Target, a CoA-binding domain-containing protein from Bacteroidota: MSDKKKTVVLGASPNPDRYSFLAVNKLTAHGHPVVAIGKKAAQIGNIPISTDHPSQEDVDTVTLYMNPGNQKEYYDYIMNLHPKRIIFNPGTENDELAKMAGEKGIDTLEACTLVLLSTGQY

Starting nanobody, numbered sequentially rather than by an antibody scheme: QVQLVESGGGLVQAGGSLRLSCAASGRLSSNYLMGWFRQAQGKEREFVATIFLIDGFTYYTNSVKGRFTISRDDATNTVYLQMNSLKPEDTAIYYCAAFNLLSSGDELSSSRADYWGQGTQVTVSS

Here is the predicted structure of the unmutated complex.
């Protein structure tokens, strides 16, 4: 049984043709606990999309599906989650957040979450 | 440039079956996903099903789960949509599309396909 990586998905969407929607579904299919956070309260299967910043413990990964400008409101939240890593999906790369993460001992990775899951590299 | 060509549409009675094909003119890298979308007259395009070329993972919109199956044949660069138990509500133009997973993580990036087919009409009569 592979290790479960509790994942916070920032920029989650209920639209099934969005990569964040597919990521929530694929993470769940791989057995990872998922917290989905986005701008619109909705459901992705059994996973609710929250519009607030719920406190979470034991977060392994934060994966970003929002541009750097939209990431700014989540800086404090991400730092308080203190994940083991942050994944910057293509188009979400943010040197400012990566520097902040590095100062706190949080690993950063520029990669596609869907590809990592598909190749067994998650 | 890859071209996507759909075929297999037509007129069918409710409860019937159709199999749509999406032939690609060249090989797509494994970093693509392939999907089927449909657009009924006067409606917005909606997602139907997708398949990941890397590992074959599939996802279906709720209204077609259990009735539709997406599959692929890498030898012929073809993706299929088997549609069973068809309903009048399935009437639409069906489009095949291909998306590069590495192109963008923007919240709208998955709506931008690298390649779209011309569409094939499916009409389900009551």
């Amino acid at each position: 049984m592979s290790d479960k990586k509790k994942t916070v998905v920032l920029g989650a969407s209920p639209n099934p043709d969005r990569y964040s929607f597919l990521a929530v579904n694929k993470l769940t299919a791989h057995g990872h606990p998922v917290v989905a956070i986005g701008k619109k309260a909705a459901q992705i299967g059994n996973i609710p999309i929250s519009t607030d910043h719920p406190s979470q413990e034991d977060v392994d990964t934060v994966t970003l599906y929002m541009n750097p400008g939209n990431q700014k409101e989540y800086y404090d939240y991400i730092m308080n989650l203190h994940p083991k890593r942050i994944i910057f999906n293509p188009g979400t790369e943010n040197d400012e957040l990566a520097k902040m993460a590095g100062e706190k001992g949080i690993d950063t990775l520029e990669a596609c979450t869907l590809v990592l899951l598909s190749t067994g590299q998650y | 440039q890859v071209q996507l060509v759909e075929s297999g549409g037509g007129l069918v009675q409710a409860g019937g079956s159709l199999r749509l094909s999406c032939a690609a003119s060249g090989r797509l890298s494994s970093n693509y996903l392939m999907g089927w979308f449909r657009q009924a007259q006067g409606k917005e395009r909606e997602f139907v099903a997708t398949i990941f070329l890397i590992d074959g993972f599939t996802y279906y919109t709720n209204s077609v789960k259990g009735r539709f199956t997406i599959s692929r044949d890498d030898a012929t660069n073809t993706v299929y949509l088997q549609m069973n138990s068809l309903k009048p509500e399935d009437t639409a133009i069906y489009y095949c599309a291909a998306f590069n997973l590495l192109s963008s993580g923007d919240e709208l990036s998955s709506s931008r396909a690298d390649y779209w087919g011309q569409g094939t009409q499916v009409t389900v009569s009551s």

Every structure and change in binding described here is predicted, not measured.

## Variant 1: D106G/S110R

In CDR3, binder D106 grazes target N67, while binder S110 hydrogen-bonds to the target backbone at D17 and R18 and packs against D17 and Y19. Computationally, the variant binds better than the starting design and becomes the reference. G106 makes a backbone-to-backbone hydrogen bond with target Y19, and R110 has no lasting contact. Glycine's flexibility may help the loop settle, but the edits' contributions cannot be separated.

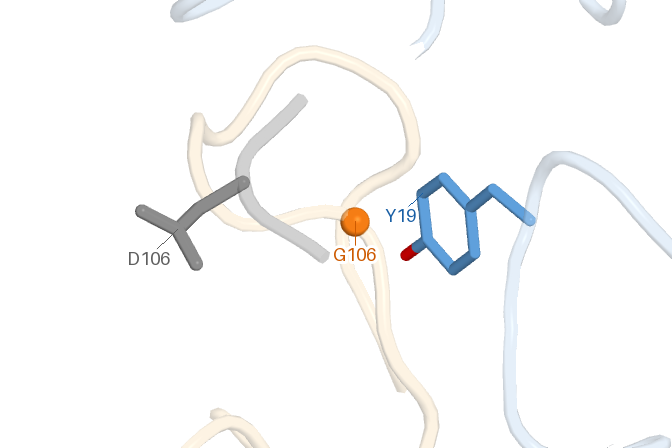
D106G beside target Y19, with the old side chain gray (overlaid on the new pose), the new residue orange and the target blue. Only one of the repeated predictions is pictured each time, with dashes for its possible hydrogen bonds; the discussion ignores those that don't recur across predictions.

## Variant 2: L102F

Binder L102, in CDR3, only brushes target P90, C112 and V115. The model expects binding to fall, so the reference stays. F102 packs against target C112 and V115, and these closer contacts do not explain the loss.

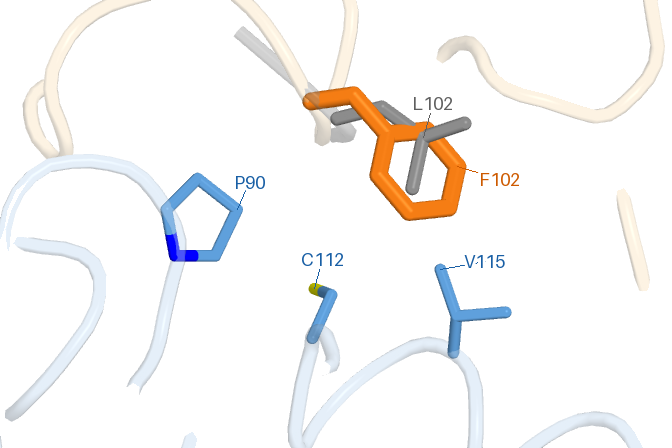
L102F with target P90, C112 and V115.

## Variant 3: N100S/L102F

The same phenylalanine joins an edit at CDR3's N100, which has a backbone hydrogen bond to target Y19. The predicted consequence is a large loss, and both edits are dropped. S100 keeps the bond, but F102 only grazes target P90. Binder I54 loses target V115 and binder L101 loses target Y19, suggesting that the pair disturbs neighboring packing.

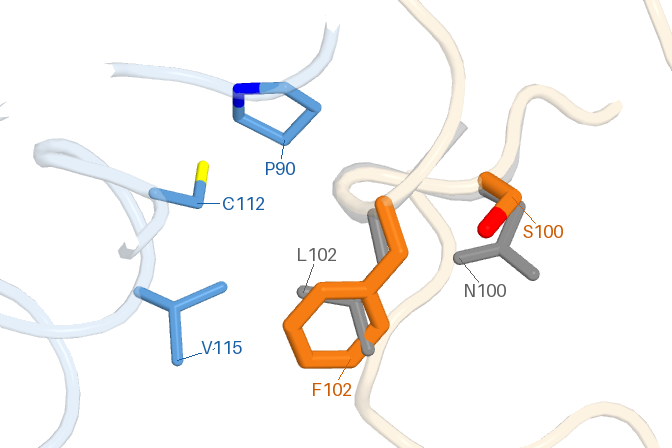
N100S/L102F with target P90, C112 and V115.

## Variant 4: Y59E/N100R

Binder Y59, in CDR2, lies against target F21, L22 and N25, and binder N100 bonds to target Y19. This variant is computed to bind far less well than the reference and is discarded. E59 still reaches all three residues, hydrogen-bonding to N25, but places a charge against hydrophobic side chains, which is probably costly. R100 loses the backbone bond, and binder I54 and L101 lose the same contacts as in variant 3.

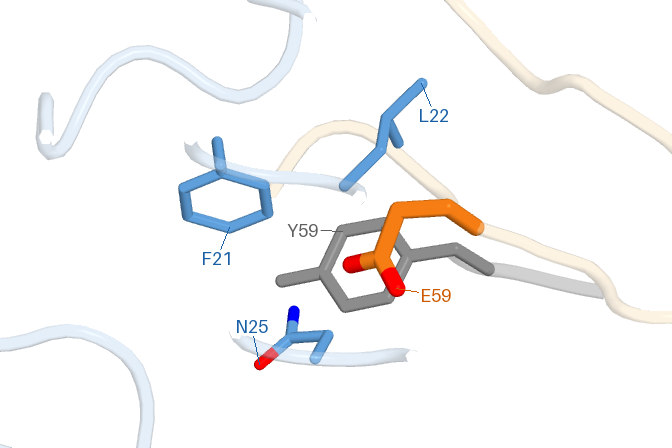
Y59E with target F21, L22 and N25.

## Variant 5: F57W

Binder F57, in CDR2, rests on target K26 and A29. The model expects binding to rise, and this variant becomes the reference. W57 packs against target N25 and K26. Its broader ring plausibly covers more of this helix, including the lysine's hydrocarbon stem.

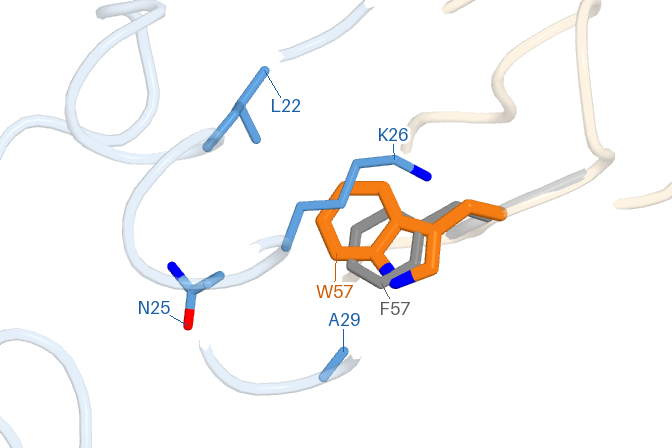
F57W with target L22, N25, K26 and A29.

## Variant 6: W57E/L102Y

Binder W57 covers target N25 and K26, while binder L102 sits lightly near target P90, C112 and V115. The predicted result is a large loss, leaving the reference unchanged. E57 gains a salt bridge with target K26 and a hydrogen bond to H30, and Y102 packs on target V115. Binder Y59, however, shifts from target F21 toward K26. Exposed polar bonds compete with water and may not repay the lost aromatic packing.

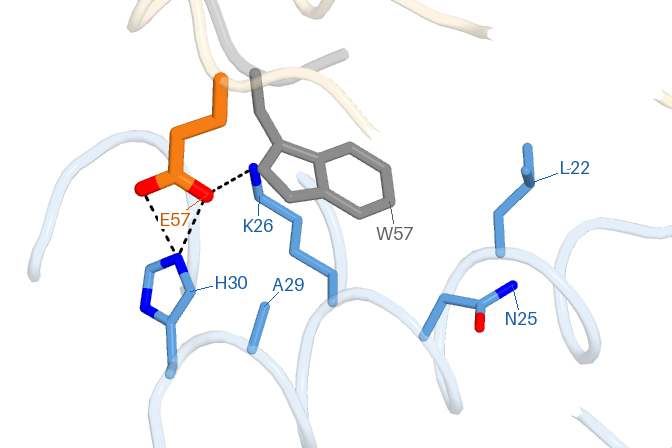
W57E with target L22, N25, K26, A29 and H30.

## Variant 7: Y59R/G106R

Binder Y59 spans target F21, L22 and N25, and G106 has only faint contact with target Y19 in the current reference. Computationally, the variant binds far worse and is set aside. R106 hydrogen-bonds to the target backbone at Y19 and G91, but R59 retains only target N25, and binder L101 loses target L114. Uncovering the hydrophobic F21 and L22 is a likely cost.

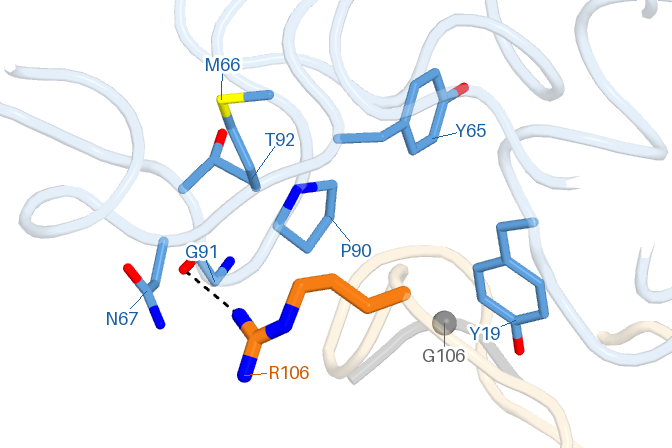
G106R with target Y19, Y65, M66, N67 and P90 to T92.

## Variant 8: D55E/L101V

CDR2's D55 forms a salt bridge with target K26 and touches S118, while CDR3's L101 packs against target Y19, L114 and V115. The model expects binding to fall steeply, so neither edit is kept. E55 preserves the bridge and adds a hydrogen bond to target S118. V101 touches target Y19 and C112 but no longer L114 or V115, so valine may be too short.

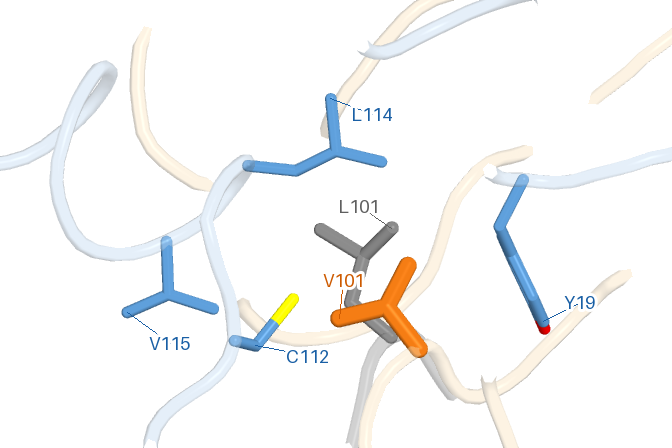
L101V with target Y19, C112, L114 and V115.

## Variant 9: L101F/L108R

In CDR3, binder L101 and L108 both lean on target Y19, and L101 also meets target L114 and V115. A large loss is predicted, and the reference stands. F101 keeps its partners and adds target C112, but binder I54 loses target V115. R108 gives up target Y19 and barely reaches R18. Either crowding by the ring or the loss of leucine packing could be responsible.

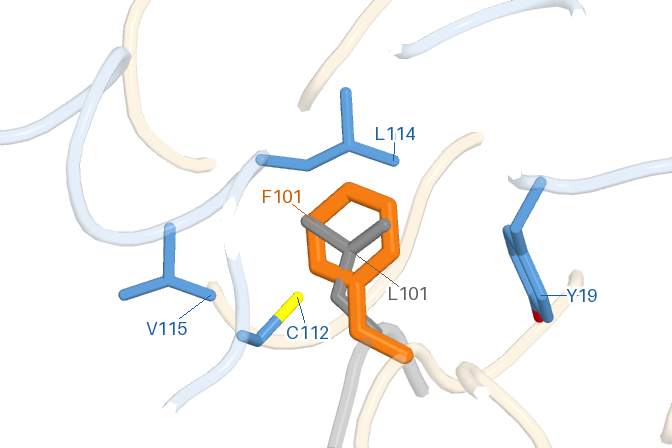
L101F with target Y19, C112, L114 and V115.

## Variant 10: L102F

This edit returns with W57 in place, again replacing a leucine that skims target P90, C112 and V115. The variant is computed to bind less well than the reference and is dropped. F102 once more packs on target C112 and V115, a reminder that added contact need not help.

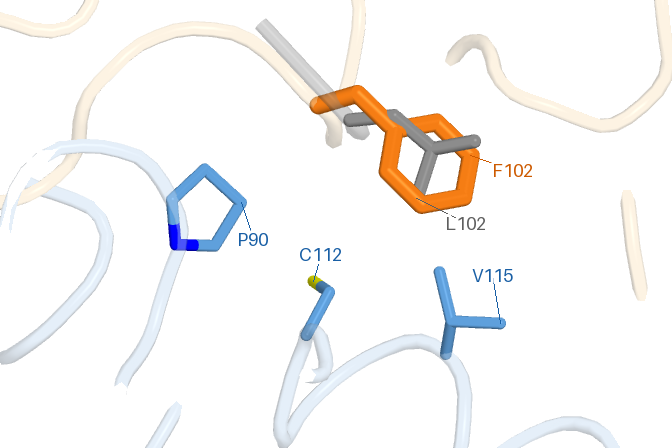
L102F with target P90, C112 and V115.

## Variant 11: W57E/F99L

Binder W57 packs on target N25 and K26, and CDR3's F99 grazes target Y19. The model expects binding to fall sharply, so the reference remains. L99 stays peripheral, and E57 again bonds to target K26 and H30, while binder Y59 loses target F21 and L22. The parallel with variant 6 points toward W57E, although neither variant isolates it.

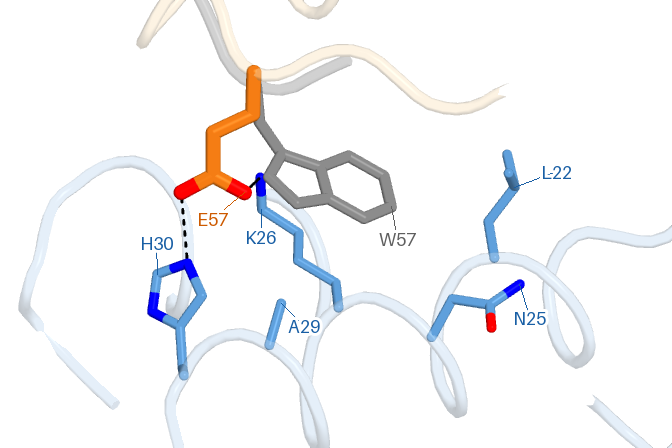
W57E with target L22, N25, K26, A29 and H30.

## Variant 12: F52L/G106D

CDR2's F52 contacts target L22, K26 and L114, while binder G106 barely meets target Y19. The predicted consequence is no real difference, and the reference is retained. L52 keeps only target K26, whereas D106 gains a salt bridge with target R18 and backbone hydrogen bonds involving R18 and Y19. These gains may offset the reduced packing.

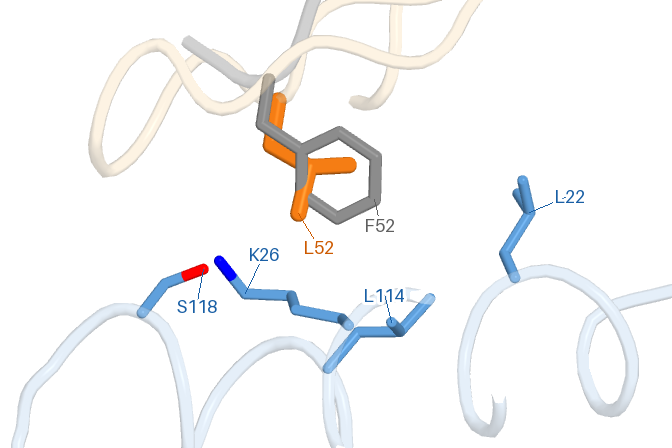
F52L with target L22, K26, L114 and S118.

## Variant 13: L101W

Binder L101 sits against target Y19, L114 and V115. Computationally, the variant binds far worse than the reference and is discarded. W101 trades target Y19 for C112, and binder I54 loses target V115 and S118. This single edit suggests that a bulky ring here pushes CDR2 away from its own contacts.

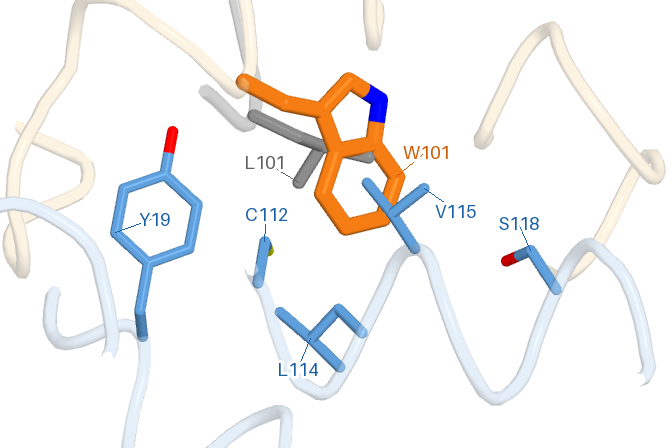
L101W with target Y19, C112, L114, V115 and S118.

## Variant 14: F52W/I54Y

In CDR2, binder F52 touches target L22, K26 and L114, and binder I54 touches target V115, S118 and T119. The model expects binding to fall greatly, and neither edit survives. The variant cannot be placed reliably on the target, so overcrowding by two larger rings is only a guess.

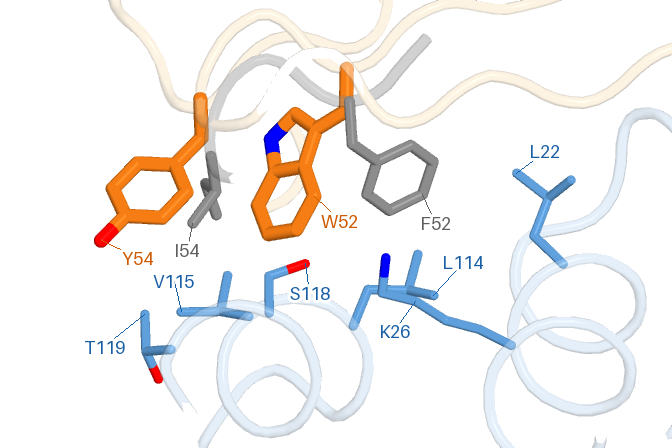
F52W/I54Y with target L22, K26, L114, V115, S118 and T119.

## Variant 15: G106W/E107Y

CDR3's G106 and E107 lightly touch target Y19 and R18, respectively. Predicted binding is about the same, so the reference stays. W106 makes a backbone bond with target Y19 and spreads over Y65, M66, N67, G91 and T92, while Y107 packs on target R18. There seems to be room here, but no evident reward for filling it.

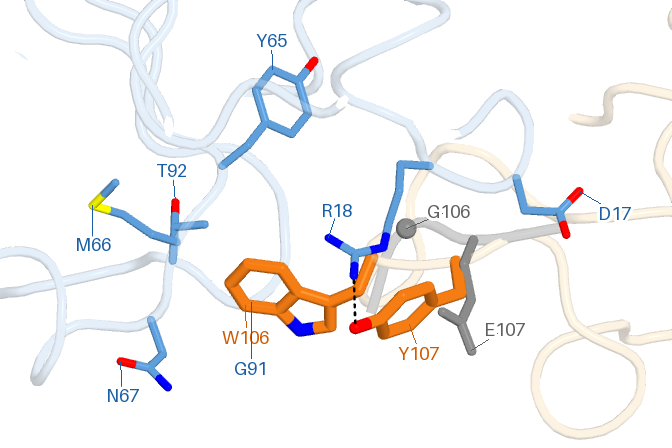
G106W/E107Y with target D17, R18, Y65, M66, N67, G91 and T92.

## Variant 16: N100S/E107K

Binder N100 has its backbone bond to target Y19, and binder E107 brushes target R18. The variant is computed to bind better and becomes the reference. S100 preserves the bond, and K107 packs against target D17 and R18. Packing and attraction to D17 may outweigh repulsion from R18. Neither edit is tested alone, and N100S also appeared in variant 3's predicted loss, so its effect may depend on context.

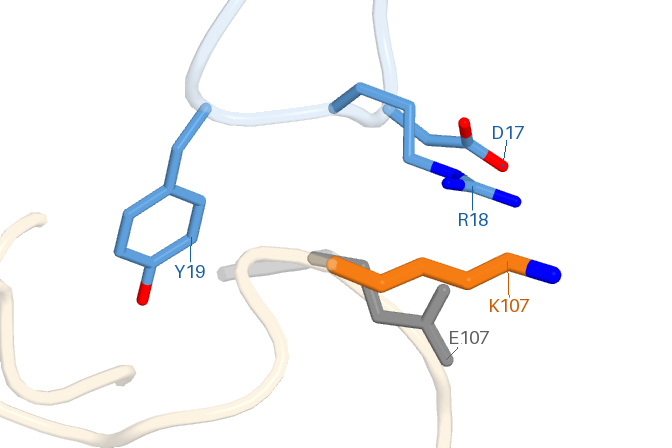
E107K with target D17, R18 and Y19.

## Variant 17: Y59W

Binder Y59 packs on target F21, L22 and N25. The model expects binding to hold, and tyrosine is retained. W59 keeps target F21 and L22 while exchanging N25 for P16, suggesting that either ring covers this hydrophobic patch adequately.

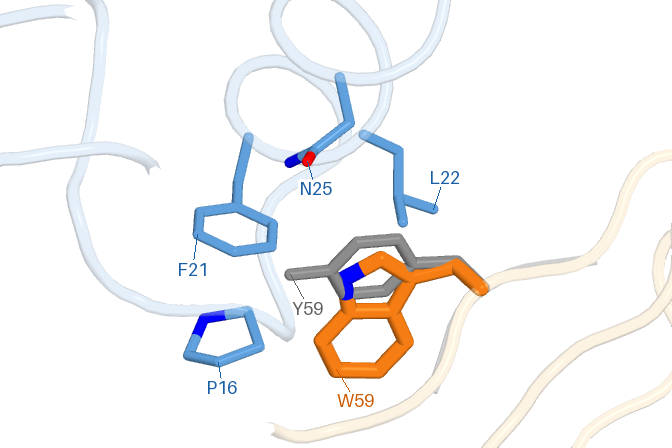
Y59W with target P16, F21, L22 and N25.

## Variant 18: F52Y/D55E

Binder F52 lies against target L22, K26 and L114, and binder D55 pairs with target K26 and touches S118. The predicted result is a large loss, and the reference stands. No trustworthy binding pose emerges, so contacts cannot explain the outcome.

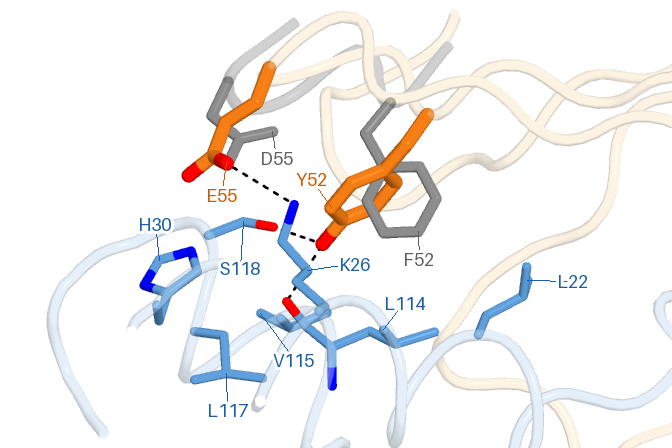
F52Y/D55E with target L22, K26, H30, L114, V115, L117 and S118.

## What this target wants

The best design is variant 16, carrying F57W/N100S/D106G/E107K/S110R. It has a confidently modelled interface and is predicted to bind far better than the start.

Its sequence: QVQLVESGGGLVQAGGSLRLSCAASGRLSSNYLMGWFRQAQGKEREFVATIFLIDGWTYYTNSVKGRFTISRDDATNTVYLQMNSLKPEDTAIYYCAAFSLLSSGGKLSRSRADYWGQGTQVTVSS

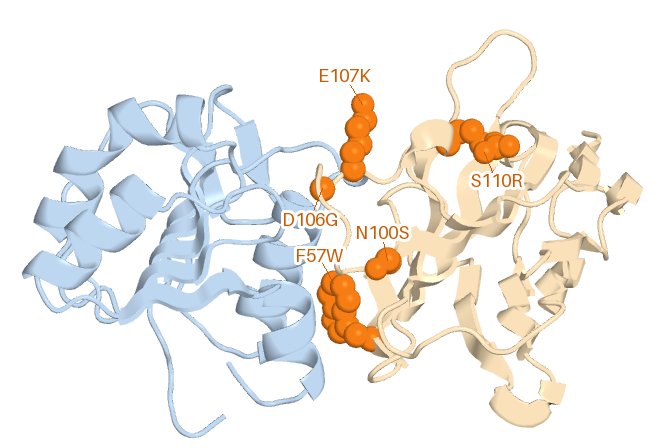
The final complex, with the target pale blue, the binder pale orange and the changed side chains as orange spheres.

The predictions favor aromatic cover for the target helix spanning F21 to K26: tryptophan at binder position 57 and tyrosine or tryptophan at 59. Binder D55 supplies the salt bridge to target K26, and F52 reaches across to target L114. Against target L114 to T119, they favor medium-sized aliphatic side chains, namely binder I54 and L101, with leucine kept at 102.

Along target P16 to Y19, the favored design uses backbone hydrogen bonds from binder S100, G106 and L108, plus packing from K107, L108 and framework F47. Position 106 appears to accept varied side chains.

The predictions disfavor rings at binder 101 and 102. On the weaker evidence of paired edits, they also disfavor charges at 57 or 59, larger residues at 52, 54 or 55, valine at 101, and arginine at 100 or 108. New contacts seldom appear worthwhile when they displace existing hydrophobic packing.